# Designing a nanobody against the transcriptional activator HlyU

Target, HlyU (possibly a single domain of it): MSFLKRLFGGGSSEAPAAKTTASDPVDYKGFSIQATPFQEGGQYQTCGVIRKEIGGETKEYRFIRADRFTSVDDATDITLRKAKQLVDEQGERLFQ

Starting nanobody, numbered sequentially along the chain: DVQLVESGGGLVQAGGSLRLSCAASGFTSSSDLMYWGRQAPGKGREWVSGIFESNGNSAYASSVKGRFTISRDNAKNTLYLQMNNLKPEDTALYYCAKVVISSTTFEIYWGQGTQVTVSS

Computed backbone of the complex, before any changes:
């Protein structure tokens, strides 16, 4: 039982860590926005995170979008643009 | 011993429906993202749909939007994909994936997949 699980189950050896391509955080209207695209199937998935210090705590809002690109720069640019739009539309309500 | 096990695939006529399940077990790290991908024979992997566990935010590839619905039962640690109005081009091996986030890295785990075959 445990021998077969070592052969098929242990997650530490099945996938190398995905390449991190997180952007530098960008300050926008008191929020910190960061693109966190990841590569899968030859393309970068558009996703990111919006953060703000509120009441001594760092609040976080993660999002993913359908857009995928072969260029990490394009995925990053689109992600940051959408993050700014979310901040403009919702502000701190993102964290509720 | 982490494991992702897909089920629910099969042979279905065009226009039909299937519901895929992905049972996750053995994970000791928190995860914020799960997704479905698919791979047709001789082709690259295609991302289908993803969902964040923390807030339920989701997204769909344009080829499946409006036909497929991703959902998650956190109590059962199970990811679902409801596939409606299936087309022959949806034929593929469907796999679920879980992204485990540590400080500065992403680790992606995926299952062996479940076959979906859509006949005309």
């Amino acid at each position: 039982m445990s021998f077969l699980k070592r052969l098929f189950g242990g997650g530490s050896s099945e996938a190398p860590a995905a390449k991190t391509t997180a952007s530098d955080p960008v300050d926008y209207k008191g929020f910190s926005i960061q693109a966190t695209p990841f590569q899968e199937g030859g393309q970068y998935q558009t996703c990111g995170v919006i953060r703000k210090e509120i009441g001594g705590e760092t609040k976080e809002y993660r999002f993913i979008r359908a857009d995928r690109f072969t260029s990490v720069d394009d995925a990053t640019d689109i992600t940051l643009r959408k993050a700014k739009q979310l901040v403009d539309e919702q502000g701190e309500r993102l964290f509720q | 011993d982490v494991q992702l096990v897909e089920s629910g695939g099969g042979l279905v006529q065009a226009g039909g429906s299937l519901r895929l399940s992905c049972a996750a077990s053995g994970f000791t790290s928190s995860s914020d993202l799960m997704y479905w991908g698919r791979q047709a024979p001789g082709k690259g992997r295609e991302w289908v749909s993803g969902i964040f566990e923390s807030n339920g935010n989701s997204a769909y590839a344009s080829s499946v939007k409006g036909r497929f619905t991703i959902s998650r039962d956190n109590a059962k640690n199970t990811l679902y994909l409801q596939m409606n109005n299936l087309k022959p081009e949806d034929t593929a091996l469907y796999y679920c994936a879980k992204v485990v986030i540590s400080s500065t890295t992403f680790e992606i785990y995926w299952g062996q997949g479940t076959q979906v075959t859509v006949s005309s």

All structures and outcomes here are computed predictions, and none has been confirmed by experiment.

## Design 1: A59Y and F106M

In this binder, A59Y with F106M is predicted to reduce binding, so the starting nanobody remains the running best. A small alanine in the binder's CDR2 loop becomes a bulky tyrosine, while CDR3 trades an aromatic ring for flexible methionine. Neither this design nor the start has a reliable placement on the target, so contacts cannot explain the drop.

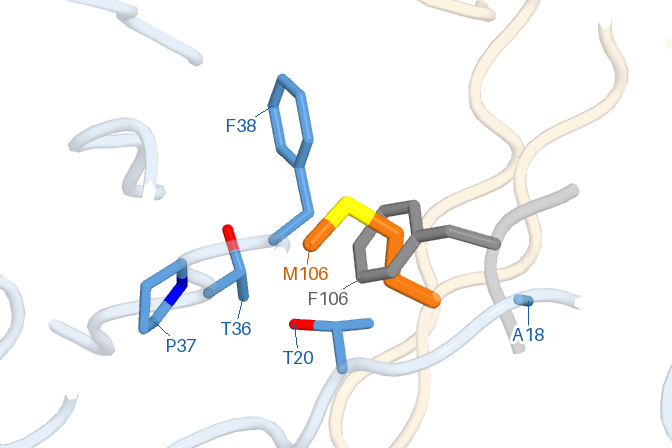
F106M near target Thr20, Thr36 and Phe38, with the old side chain in gray, the new one in orange and target residues in blue. These views use one predicted model apiece and draw its polar contacts as dashes; the text follows the consensus of the predictions, so the two can differ.

## Design 2: A59M and E107W

With A59M and E107W, predicted binding moves downward, and neither change is kept. Binder position 59 again grows, and CDR3 exchanges a negative charge for a large indole ring. Either added bulk or lost charge could be responsible, but the binding geometry is too uncertain to tell.

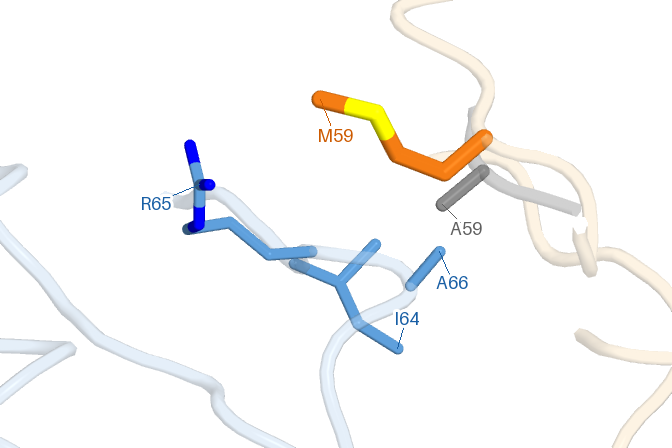
A59M beside target Ile64, Arg65 and Ala66.

## Design 3: Y35N and N55E

For binding to the target, Y35N with N55E is predicted to be harmful, and the start stays in place. Asparagine preserves hydrogen-bonding ability in CDR1 but lacks tyrosine's reach and flat packing surface, while glutamate adds a charge to CDR2. There are no dependable contacts to compare.

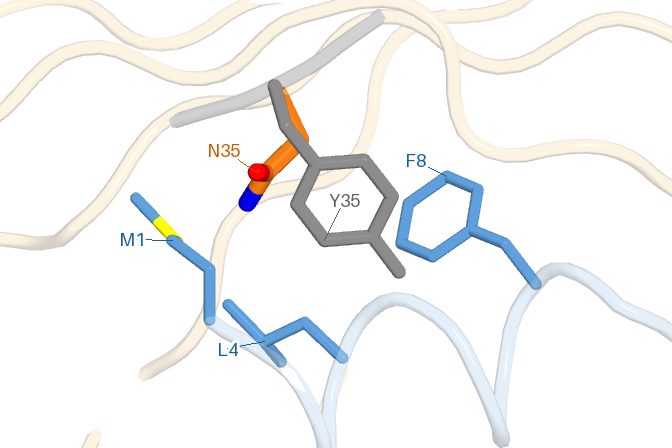
Y35N with target Met1, Leu4 and Phe8, the old binder laid onto the new pose.

## Design 4: Y35M and I108D

If Y35M and I108D are introduced, binding is expected to weaken, so both are set aside. Methionine removes the ring and hydroxyl of binder Tyr35, and aspartate puts a charge at a hydrophobic CDR3 position. Burying an unpaired charge is generally costly, though the uncertain placement leaves open whether that happens here.

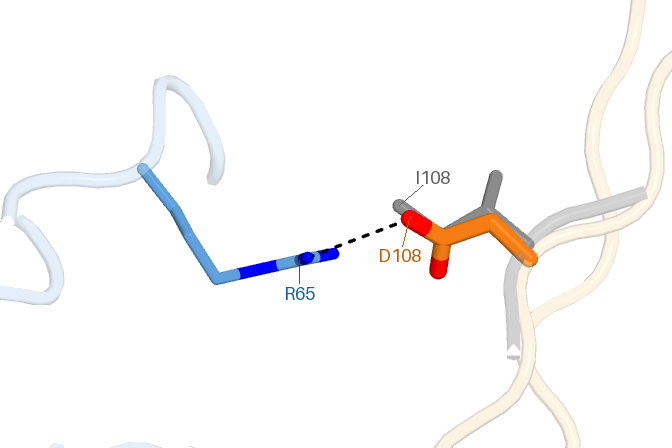
I108D with target Arg65, the old binder superimposed on the new pose.

## Design 5: L33V and A59W

In this binder, L33V with A59W lowers predicted binding relative to the start. The CDR1 side chain shortens while the CDR2 one grows considerably, and the complex remains poorly defined. Tyrosine, methionine and tryptophan at binder position 59 have all appeared in poorer designs. That may indicate limited room, but each comes with a second change.

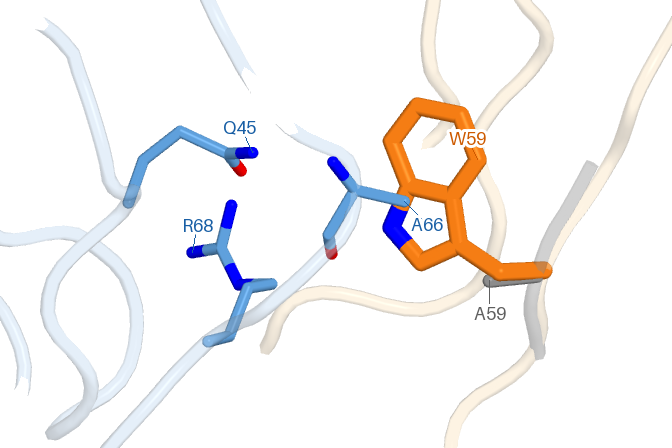
A59W with target Gln45, Ala66 and Arg68, the old binder laid onto the new pose.

## Design 6: L33F and G50K

For L33F with G50K, the direction of predicted binding is downward, and the start is retained. CDR1 gains an aromatic ring, and a CDR2 glycine becomes a long, charged lysine. Glycine often occupies places with no space for a side chain, but no trustworthy contacts are available to test that explanation.

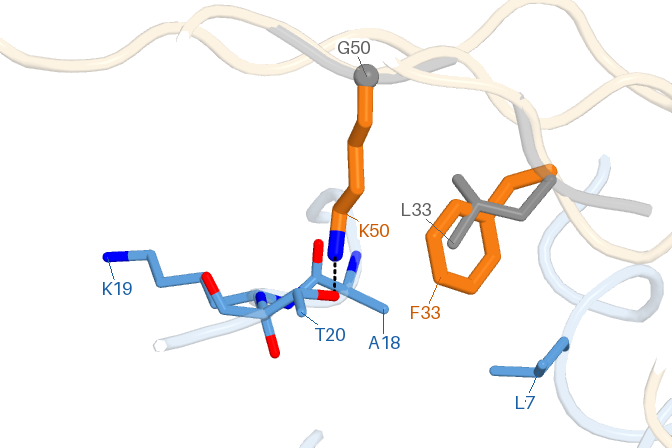
L33F and G50K with target Leu7, Ala18, Lys19 and Thr20, the old binder overlaid on the new pose.

## Design 7: N55D and I108T

For predicted binding, N55D with I108T is of little consequence, and the running best is unchanged. Aspartate adds charge to CDR2 with almost no difference in shape. Threonine keeps isoleucine's branching in CDR3 but is smaller and more polar. The binder still has no settled position, and the changes could be individually neutral or could offset each other.

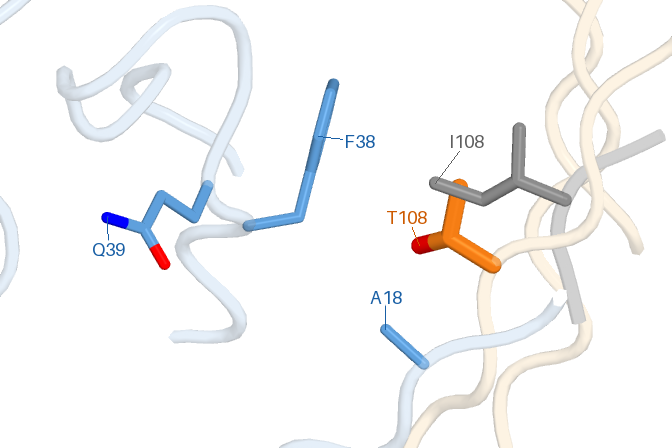
I108T near target Ala18, Phe38 and Gln39.

## Design 8: T104S

If T104S is introduced, binding is expected to stay about the same, and the change is not carried forward. It removes a methyl group from CDR3 while keeping the hydroxyl. That methyl seems to matter little in this background, where the interface remains unresolved.

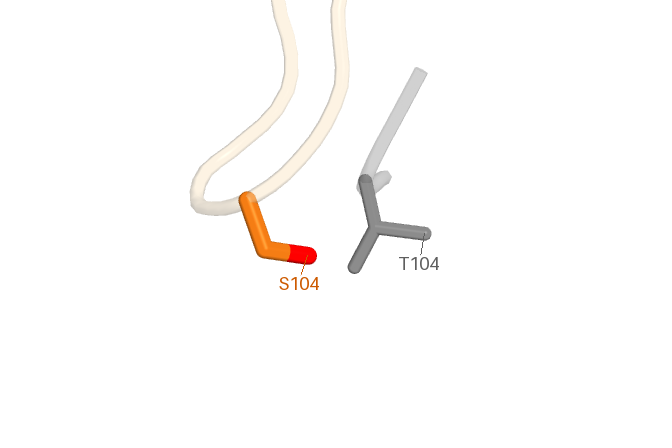
T104S, with no target residue close enough to be drawn.

## Design 9: L33F and N55Y

In this binder, L33F with N55Y leaves predicted binding roughly unaltered, so the start is still the running best. Unlike the start, this design has interpretable contacts. Binder Phe33 rests against target Phe38 and Ile64, and binder Tyr55 lies against target Tyr61 and Phe95. Aromatic rings suit such hydrophobic partners, yet these plausible contacts bring no clear gain.

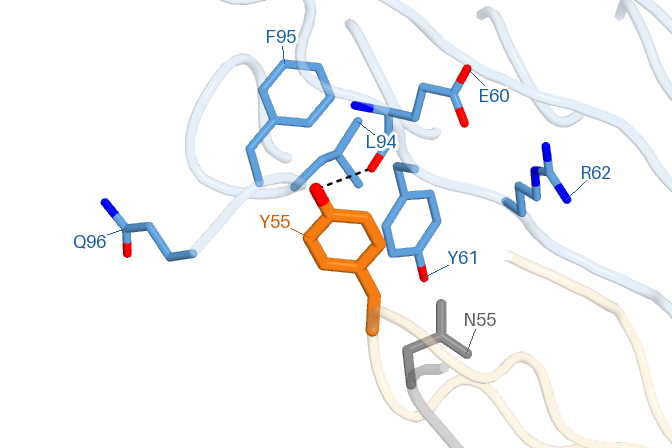
N55Y among target residues including Tyr61, Arg62 and Phe95.

## Design 10: Y35D and F106K

With Y35D and F106K, predicted binding falls below that of the start, and both are dropped. Aromatic residues in CDR1 and CDR3 become charged ones that are harder to remove from water. Lost packing surface is a reasonable guess, although there is no reliable geometry to support it.

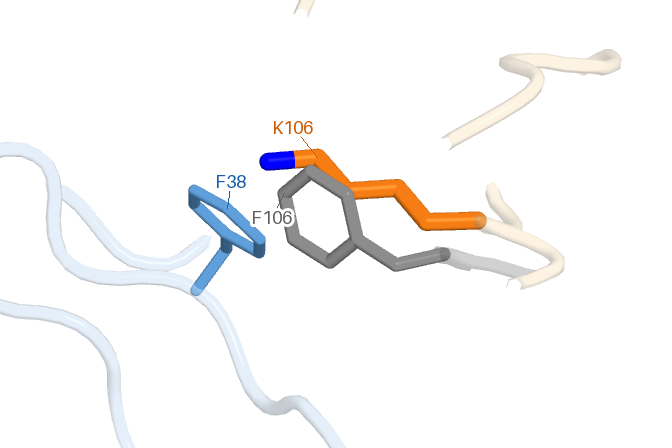
F106K with target Phe38, the old binder laid onto the new pose.

## Design 11: Y35H and S58Y

For binding to the target, Y35H with S58Y is computed to be unfavorable, and the start holds. Histidine offers a smaller, more polar ring in CDR1, while tyrosine enlarges a CDR2 serine. The placement is again doubtful. Every replacement of binder Tyr35 so far accompanies a decline, which suggests that tyrosine is useful there, though no design isolates it.

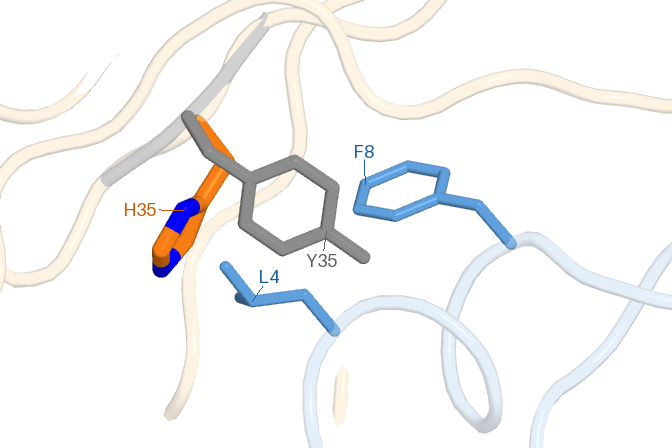
Y35H with target Leu4 and Phe8, the old binder superimposed on the new pose.

## Design 12: S102T and I108T

If S102T and I108T are introduced, binding is predicted to improve greatly, and this design becomes the running best. Both changes lie in CDR3. Where the start has no defined interface, binder Thr108 now forms a backbone-to-backbone hydrogen bond with Ala18 in a target strand. Binder Thr102, larger than serine by a methyl group, makes no consistent target contact.

Because the new bond uses main-chain atoms, the side chains may act indirectly, perhaps by favoring a loop shape that pairs with the strand. Neither change earns the credit alone: I108T gives no gain alongside N55D in design 7, and S102T has not been tested separately.

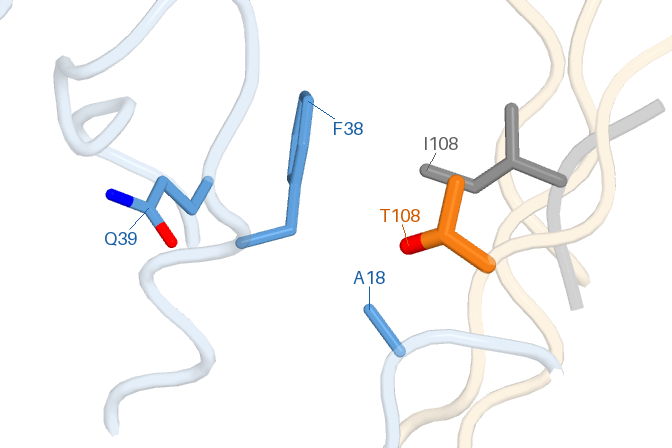
I108T beside target Ala18, Phe38 and Gln39.

## Design 13: S31E and F52I

In this binder, S31E with F52I is predicted to reduce binding, so design 12 remains the running best. Binder Ser31 in CDR1 hydrogen-bonds through its backbone to target Arg62, whereas Glu31 only grazes that residue despite their opposite charges. In CDR2, Phe52 covers target Cys47, Arg62, Phe63 and Ile64, but Ile52 no longer reaches Cys47.

Binder Asn57 also loses its hydrogen bond to the Arg62 backbone. The broad ring may help seat CDR2 against this strand, although either change could cause the decline.

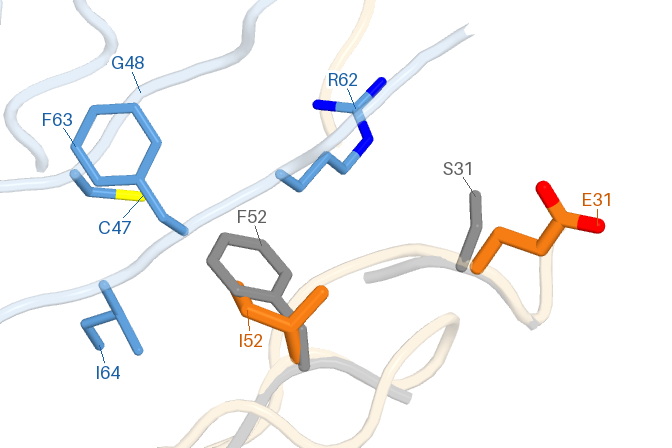
F52I and S31E with target Cys47, Gly48, Arg62, Phe63 and Ile64.

## Design 14: Y35K and Y109M

With Y35K and Y109M, predicted binding moves sharply downward, and neither is kept. In the running best, binder Tyr35 packs against target Phe38 and Glu40 and hydrogen-bonds to Glu40, while Tyr109 in CDR3 rests on target Ala17. With both replaced, the binder can no longer be placed reliably.

Lysine might seem a natural partner for Glu40, but it cannot reproduce a flat ring with a polar tip. A need for that combination would fit all the Tyr35 variants, though losing Tyr109 may also contribute here.

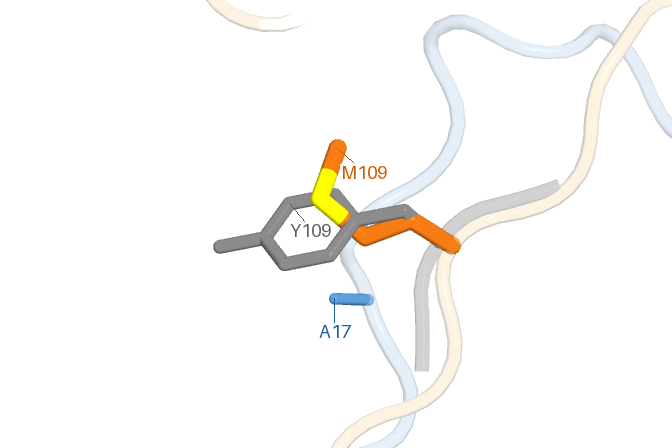
Y109M with target Ala17, the variant laid onto the earlier design's pose.

## Design 15: V99M

For binding to the target, V99M is predicted to be detrimental, and design 12 stands. Both valine and methionine at this CDR3 position touch target Phe38, but with methionine the binder shifts. Its framework Trp47 gains packing against target Glu40. Meanwhile, binder Ile101 loses contact with target Thr36, binder Thr105 leaves target Lys19, and the backbone of binder Ser103 gives up its hydrogen bond to target Gln34.

The longer side chain probably pushes CDR3 out of position. A change can thus preserve its own contact while disturbing others along the loop.

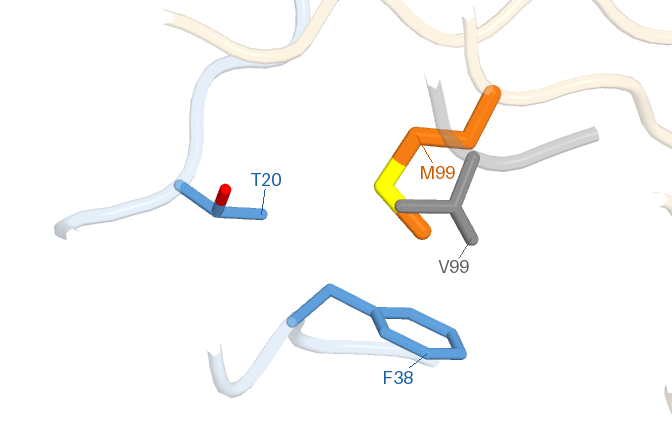
V99M near target Thr20 and Phe38.

## Design 16: F106V

If F106V is introduced, binding is expected to improve, and the change joins S102T and I108T in the running best. Binder Phe106 in CDR3 packs against target Thr20, Ala22, Thr36, Pro37 and Phe38. Valine retains the packing with Ala22, Thr36 and Phe38, along with the main-chain hydrogen bond to Thr20.

The gain belongs to this single change, even though the residue touches less of the target. Valine favors an extended backbone, so it may support strand pairing with less crowding. Methionine and lysine, which appear here in poorer designs with a second change, lack that compact, branched shape.

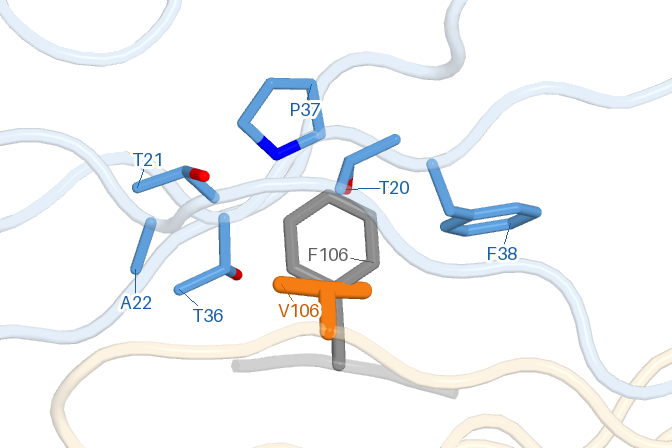
F106V among target residues including Thr20, Ala22, Thr36 and Phe38.

## Design 17: T28I and E53V

In this binder, T28I with E53V boosts predicted binding over design 16, and both are kept. The changes make CDR1 and CDR2 more hydrophobic and remove a negative charge. Neither position contacts the target consistently before or after, and binder Ala59 loses its packing against target Ala66. The contacts therefore do not explain the gain, and the two changes cannot be separated.

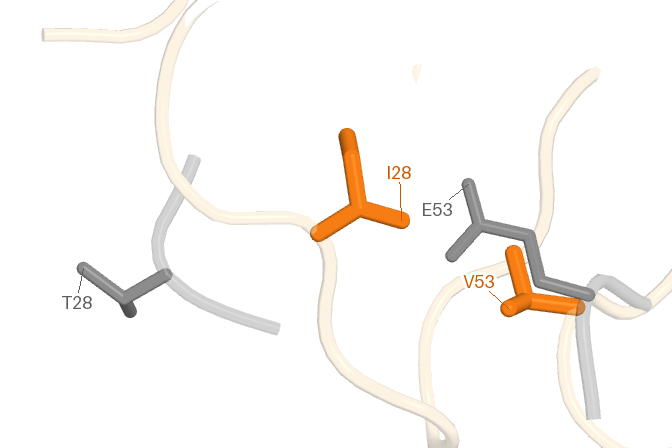
T28I and E53V, the old binder laid onto the new pose, with no target residue close enough to be drawn.

## What the predictions favor

Design 17 is the best overall, carrying T28I, E53V, S102T, F106V and I108T. It ranks far above the start, and its interface is predicted with confidence.

Its sequence: DVQLVESGGGLVQAGGSLRLSCAASGFISSSDLMYWGRQAPGKGREWVSGIFVSNGNSAYASSVKGRFTISRDNAKNTLYLQMNNLKPEDTALYYCAKVVITSTTVETYWGQGTQVTVSS

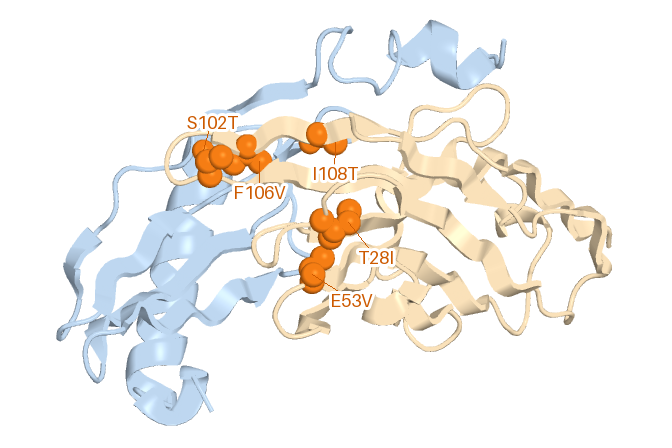
The whole final complex, with the target in pale blue, the binder in pale orange and side chains that differ from the start as orange spheres.

The predictions favor a CDR3 that pairs its backbone with the target's: binder Thr104, Val106 and Thr108 bond to target Ala22, Thr20 and Ala18, respectively. Compact, branched side chains appear to suit this loop, with direct evidence for valine at 106 and joint evidence for threonines at 102 and 108. Alongside them, acidic Glu107 forms a salt bridge with target Lys19, and Tyr109 rests on target Ala17.

Target Phe38 calls for hydrophobic and aromatic partners, supplied by binder Leu33, Tyr35, Trp47, Val99 and Val106. Nearby, target Glu40 takes hydrogen bonds from binder Tyr35, Tyr95 and Trp110 and a salt bridge from Arg45, so the framework shares in the interface. In CDR2, the ring of Phe52 covers target Cys47 and the strand from Arg62 to Ile64. Polar Asn55 and Asn57 bond to the target's Arg62 backbone, and small Ala59 fits against target Ile64 and Arg65.

The predictions disfavor lengthening binder Val99 to methionine. Less certainly, because those changes come in pairs, they also disfavor replacing Tyr35, removing the ring at 52, enlarging Ala59, and placing lysine at 50 or 106 or aspartate at 108. They favor keeping aromatic rings at binder positions 35 and 52 and compact side chains where CDR3 meets the target.